# A minibinder for a GCN5-related N-acetyltransferase

The target was a GCN5-related N-acetyltransferase from Cyanophyceae.

Target sequence: MTLQLREALPQHSDMLLEFMAEFNREEGISFDPELYRARIDAAFQFPHFVKVWLVIANSSPIGYAILTFTFSFEFSGIQATIDEIYLCSTERRKGLGTLTLELLECEAANSGAKTLWGDISDEKPWLSIFYERAGFKRYPYRPYSKQLSSSGESIQQNTTIR

Starting binder sequence: SFGRLIEEAEDFLADVIELVKGTPEQKAELVEVLEAQVEGVKDIEDKKEFEDEFVANVEEILDLIDKFKEENANQ

All structures and all gains or losses in binding described here were computed, and none was checked by experiment.

## The rim around target residues 122–126

The first candidate carried Glu51→Gln in binder helix 3, where the glutamate had rested against target Pro125. Predicted binding was greatly improved, and this became the best design so far. Gln51 kept the proline contact and added hydrogen bonds to the backbone of target Asp122 and Glu123. An amide can donate hydrogen bonds to backbone carbonyls, which a carboxylate cannot, and removing a negative charge beside acidic residues probably helped too.

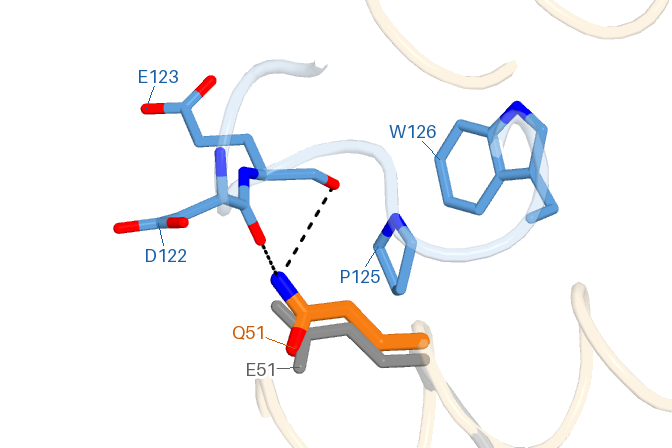
Glu51→Gln beside target Asp122, Glu123, Pro125 and Trp126, with the old side chain in gray, the new one in orange and target residues in blue. Here and below, any dashes link polar atoms that lie close in one sampled model; the text counts only contacts that most of the models share.

With Gln51 in place, Leu5→Tyr altered a helix 1 residue that touched target Lys124. The candidate was inferior by the score and was set aside. The tyrosine reached target Glu123, Lys124 and Trp126, and binder Lys47 gained a salt bridge to Glu123, but binder Leu62 lost contact with target Phe130. The larger ring may have shifted the fit, although the contacts gave no clear explanation.

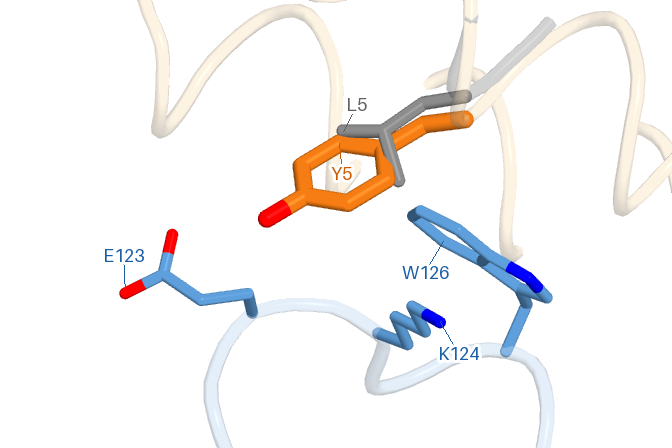
Leu5→Tyr with target Glu123, Lys124 and Trp126.

## Helix 1 along the target's Arg93 loop

Glu7→Gly removed a binder side chain that only grazed target Arg93. Predicted binding was reduced, so Glu7 stayed. The glycine made no lasting contact with the target. Its flexibility may have destabilized the helix, and a negative charge near the arginine may have been useful even without close contact.

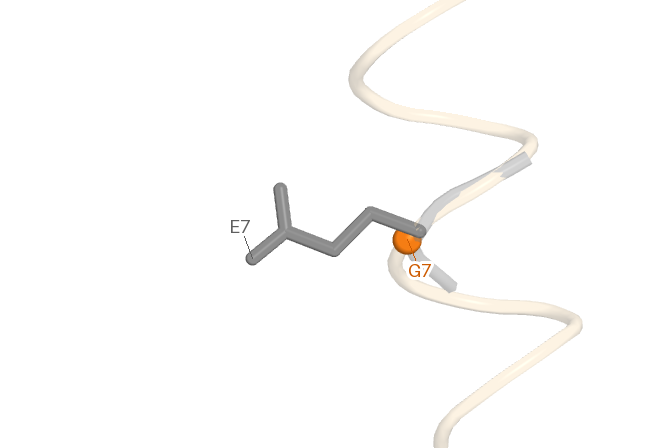
Glu7→Gly, with no target residue near enough to be drawn.

One turn along the helix, Glu10→Gln replaced a residue that lay against target Arg93 and formed a salt bridge with it. The substitution was expected to reduce affinity and was not kept. Gln10 still touched the arginine, but the salt bridge was gone. Since the side chains are almost the same size, the lost charge was the likely cause.

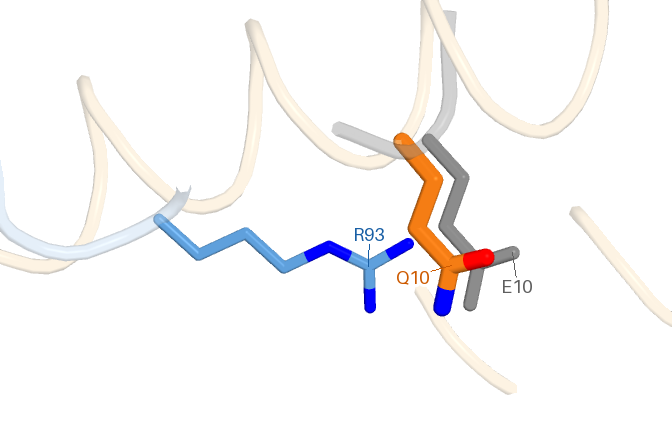
Glu10→Gln next to target Arg93.

Glu18→Asp shortened a binder side chain that had reached target Lys94 and Gly95. This candidate was far inferior by the score, and Glu18 was retained. Asp18 touched Lys94 but no longer met Gly95. With the charge unchanged, the result suggested that glutamate's extra methylene was needed to lie along the loop; aspartate's lower helix propensity may have added to the cost.

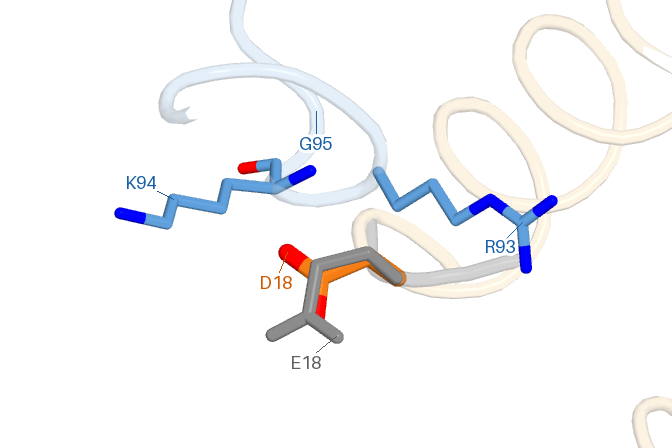
Glu18→Asp with target Arg93, Lys94 and Gly95.

## Helix 3 and the flanks of the interface

Leu62→Phe changed a helix 3 residue that sat against target Phe130 and Arg133. Predicted binding improved greatly, and Phe62 joined Gln51 in the best design so far. The ring contacted target Ile129 and Arg133. Elsewhere, binder Leu5 and Phe12 gained contact with target Trp126 and binder Lys47 paired with target Glu123, while binder Leu13 and Val58 lost target Phe130 and binder Glu10 loosened from target Arg93. A flat aromatic face plausibly suited the isoleucine and arginine, though the wider rearrangement may also have contributed.

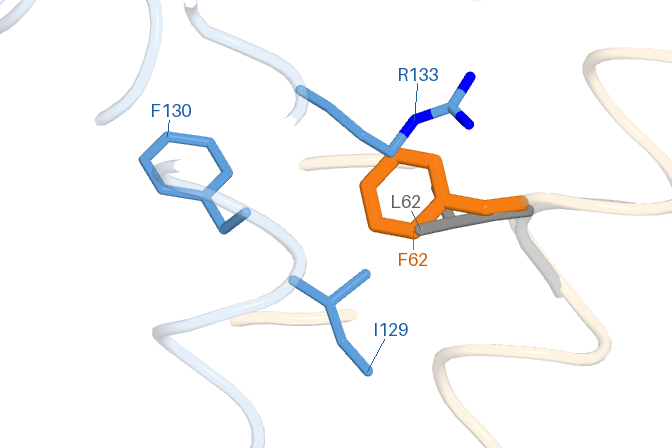
Leu62→Phe among target Ile129, Phe130 and Arg133.

The next candidate combined Ala14→Asp + Glu59→Phe. The alanine had touched target Arg93, and the glutamate target Ile129. Predicted binding was greatly reduced, and both substitutions were dropped. The binder could not be placed reliably on the target, so there were no new contacts to interpret. Aspartate might have crowded an already acidic stretch of helix 1, or phenylalanine might have fitted poorly, but the effects could not be separated.

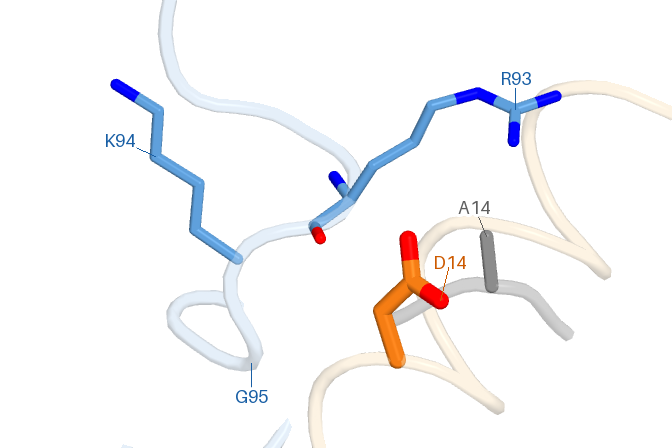
Ala14→Asp, with the variant laid onto the earlier design's pose, near target Arg93, Lys94 and Gly95.

Lys47→Leu replaced the helix 3 lysine that formed a salt bridge with target Glu123. The result was inferior by the score, and the lysine remained. Leu47 found no stable partner on the target. The substitution probably traded a useful electrostatic attraction for an exposed hydrophobic group.

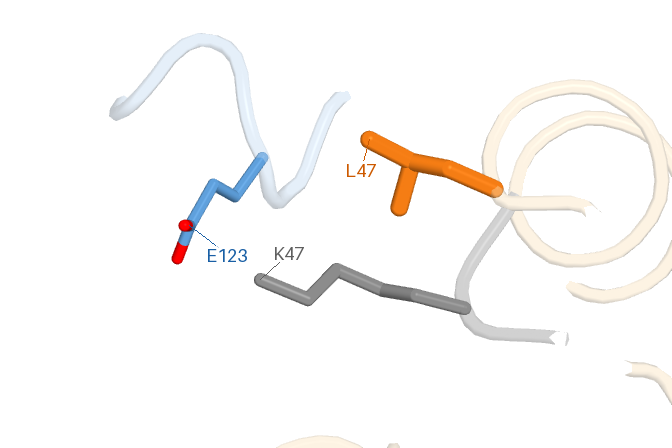
Lys47→Leu near target Glu123.

## The loop backbone and the target's 125–133 helix

In Asp15→Glu + Lys47→His, the same lysine was changed together with a helix 1 aspartate that hydrogen-bonded to the target backbone from Arg93 through Thr98. The pair was expected to reduce affinity sharply and was discarded. Glu15 kept backbone bonds only to target Arg93 and Gly97, His47 lost the link to target Glu123, and binder Val16 lost target Phe130. Where a loop enters a helix, as the target's did here, free backbone NH groups can cradle a carboxylate. Glutamate was probably too long for that site, although its effect was not isolated.

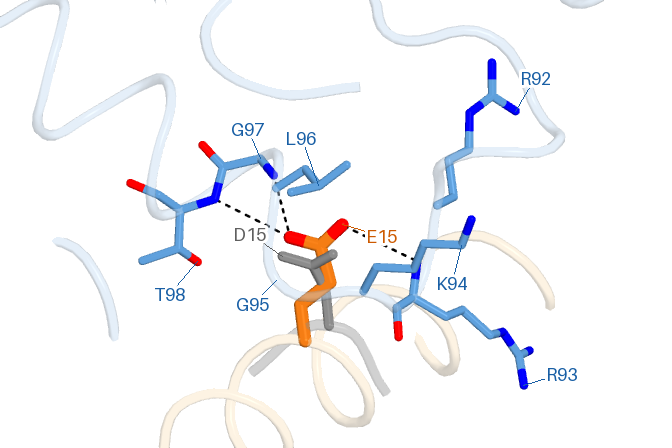
Asp15→Glu against the target segment from Arg92 to Thr98.

Asp15→Lys + Val58→Tyr again replaced the backbone-bonded aspartate, along with a binder valine that nestled against target Trp126 and Ile129. This candidate was far inferior by the score and was not carried forward. No dependable model of the complex emerged. A positive side chain would be a poor partner for backbone NH groups, and tyrosine might not fit the valine's space; either could have been responsible.

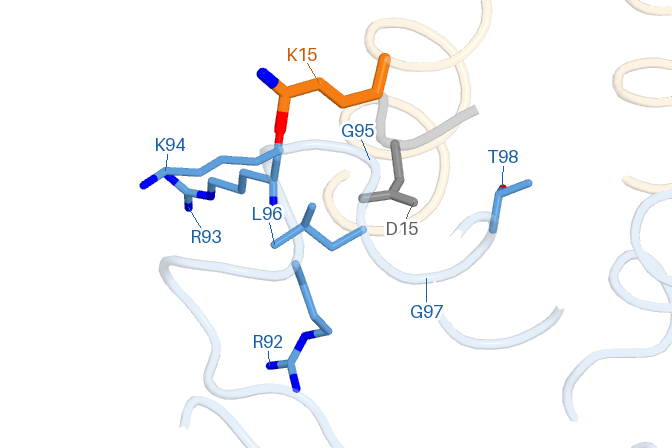
Asp15→Lys with target residues Arg92 through Thr98.

Glu8→Val + Phe62→Trp also spanned helices 1 and 3. Binder Glu8 had formed a salt bridge with target Lys124 while lying near the like-charged target Glu27, and binder Phe62 had touched target Ile129 and Arg133. Predicted binding fell steeply, and neither substitution was kept. The binder's position was too uncertain to assign contacts. Loss of the salt bridge and the bulk of the indole were both plausible causes.

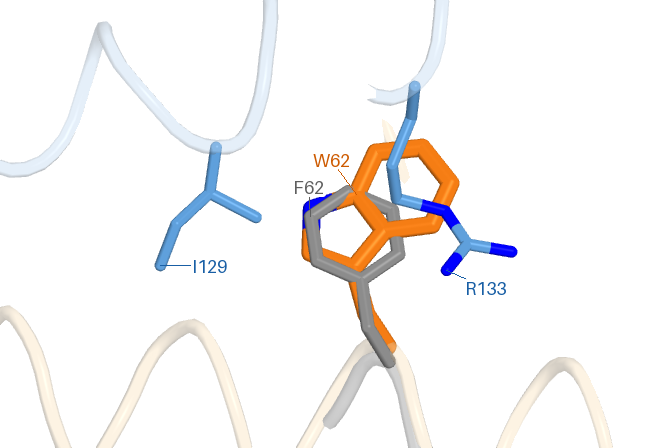
Phe62→Trp beside target Ile129 and Arg133.

## The hydrophobic patch and its charged border

Phe12→Tyr added a hydroxyl to a binder ring that met target Trp126, Leu127 and Phe130. Predicted binding was essentially unchanged, and the best design so far kept Phe12. Tyr12 held Leu127 and Phe130 but lost Trp126, while binder Leu13 and Val58 regained target Phe130 and binder Glu10 returned to target Arg93. The gains and losses may have roughly cancelled.

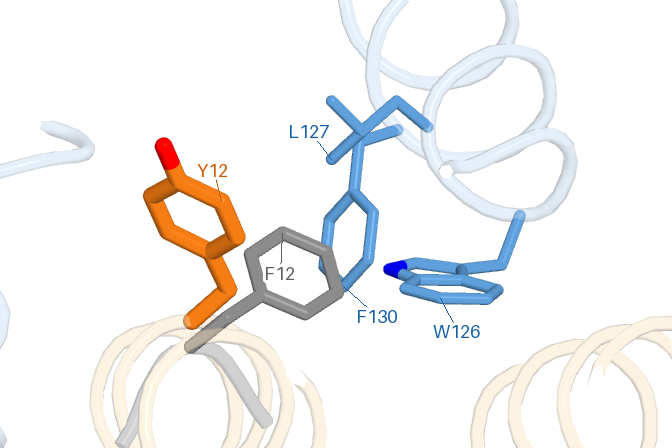
Phe12→Tyr with target Trp126, Leu127 and Phe130.

Glu10→Arg reversed the charge of a binder residue that, in the best design so far, only brushed target Arg93. A large reduction in affinity was expected, and Glu10 stayed. Arg10 lay against Arg93, bringing positive charges together, and binder Phe12 lost target Trp126. A new salt bridge from binder Glu7 to Arg93 apparently did not compensate. Together with the glutamine variant, this suggested that position 10 favored a negative charge even when direct contact was slight.

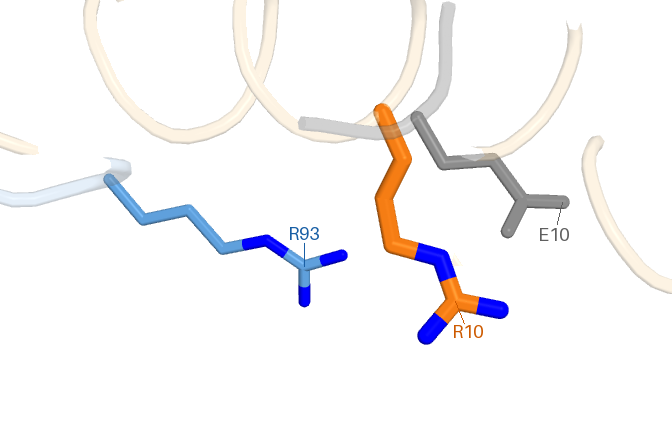
Glu10→Arg next to target Arg93.

Phe12→Met + Phe54→Met exchanged two binder rings for flexible side chains. Both rings had touched target Trp126, and Phe12 also met target Leu127 and Phe130. The candidate was superior by the score and became the best design so far. Met12 kept Leu127 and Phe130, and Met54 kept Trp126. Binder Asp11 gained a salt bridge to target Arg92 and binder Glu10 settled against target Arg93, while binder Ala9 lost Trp126 and binder Lys47 lost its salt bridge. The methionines may have molded to the patch and let helix 1 sit better along the loop, but neither could be credited alone.

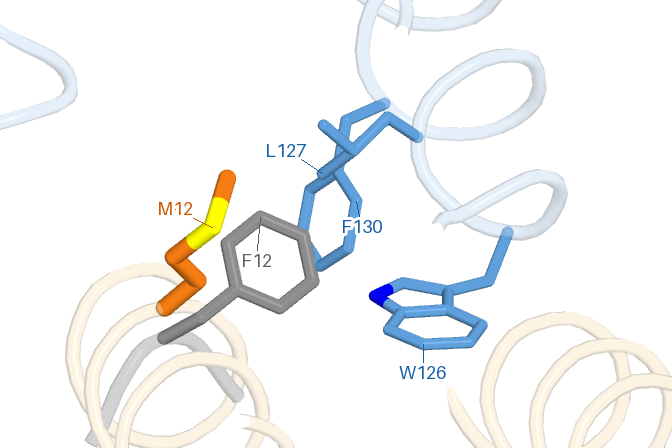
Phe12→Met among target Trp126, Leu127 and Phe130.

On this new background, Ala14→Tyr enlarged a binder residue that bordered target Arg93. The candidate was about equal by the score and was not adopted. Tyr14 touched the same arginine and nothing new, which suggested that the position had room for a ring but gained little from one.

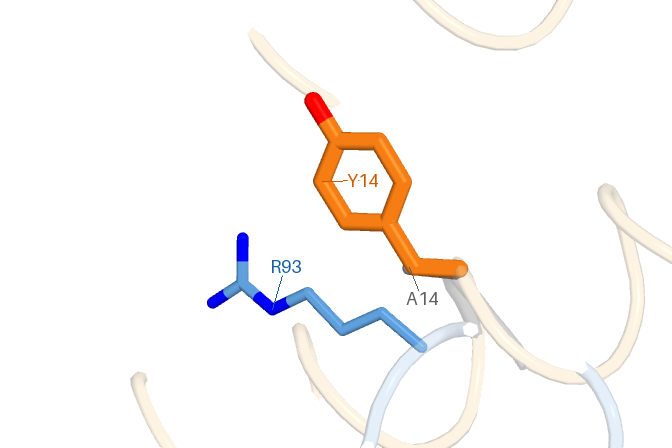
Ala14→Tyr beside target Arg93.

Glu18→Asp + Phe62→Thr shortened two binder side chains. Glu18 had lain along target Lys94 and Gly95, and Phe62 by now covered target Ile129, Phe130 and Arg133. Predicted binding was greatly reduced, and the pair was set aside. Asp18 retained only Lys94, and Thr62 only Arg133. The aspartate had already been costly alone, so the threonine's share was uncertain, although losing hydrophobic coverage probably hurt.

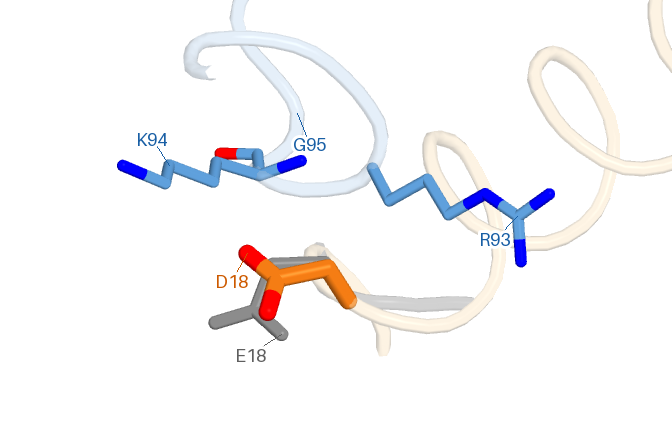
Glu18→Asp near target Arg93, Lys94 and Gly95.

Glu8→Asp trimmed the binder side chain that formed a salt bridge with target Lys124. It was expected to reduce affinity and was not retained. Asp8 made no persistent target contact, and binder Asp11 lost its salt bridge to target Arg92, although binder Ala9 and Lys47 recovered their earlier partners. The shorter acid seemed unable to reach the lysine.

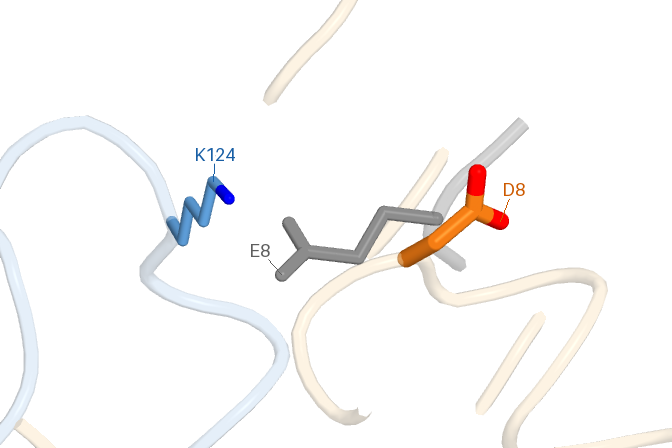
Glu8→Asp with target Lys124.

Glu59→Met removed the charge from a helix 3 residue that leaned on target Ile129. Predicted binding stayed about the same, and Glu59 remained. Met59 made the same contact, perhaps because the aliphatic stem of either side chain was enough to cover the isoleucine.

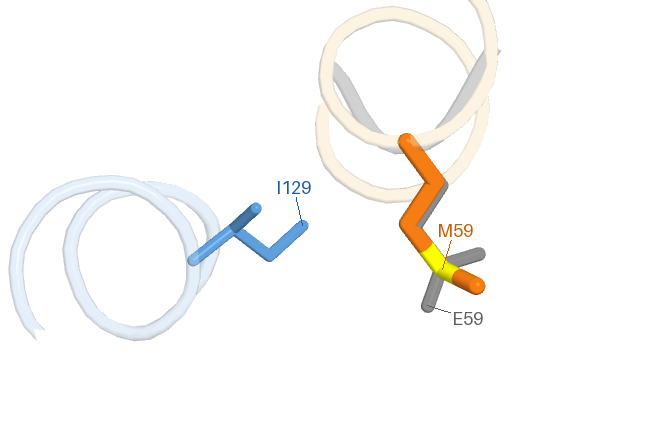
Glu59→Met against target Ile129.

## The interface as a whole

The best design overall carried Phe12→Met + Glu51→Gln + Phe54→Met + Leu62→Phe. Its predicted binding was far better than that of the starting design, and its interface was modelled with confidence.

Final binder sequence: SFGRLIEEAEDMLADVIELVKGTPEQKAELVEVLEAQVEGVKDIEDKKEFQDEMVANVEEIFDLIDKFKEENANQ

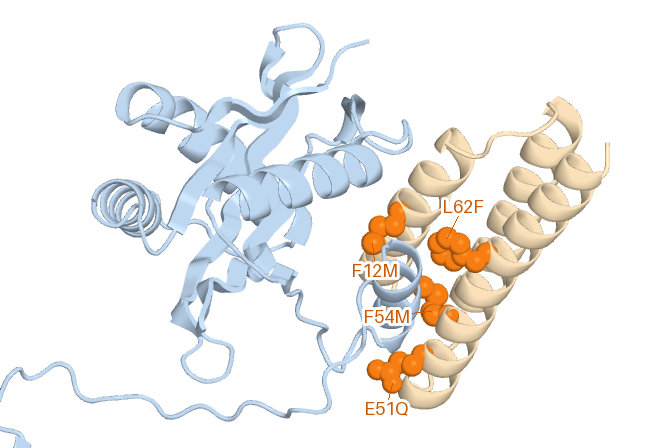
The final complex, with the target in pale blue, the binder in pale orange and the side chains that differ from the start as orange spheres.

Along the target's basic loop, the predictions favored an acidic helix 1 with side chains of particular lengths. Binder Asp15 hydrogen-bonded to the target backbone from Lys94 to Thr98, binder Glu18 reached target Lys94 and Gly95, and binder Glu10 and Asp11 paired with the loop's arginines. Binder position 8 favored an acid long enough to reach target Lys124.

Over target Trp126, Leu127, Ile129 and Phe130, they favored a hydrophobic binder surface: methionines at 12 and 54, tested only as a pair, and phenylalanine at 62, which also met target Arg133. Binder Leu13, Val16, Val55 and Val58 completed that surface in the model. At the rim, they favored a neutral amide at binder position 51, facing the backbone of target Asp122 and Glu123.

The predictions argued against shortening binder Glu8 or Glu18, neutralizing or reversing Glu10, and placing tyrosine at 5, glycine at 7 or leucine at 47. Both candidates that replaced Asp15 fared much worse, as did both that replaced Phe62, though each carried a second substitution. Tyrosine at 14 and methionine at 59 were each tolerated without predicted gain, whereas Asp14 combined with Phe59 was strongly disfavored.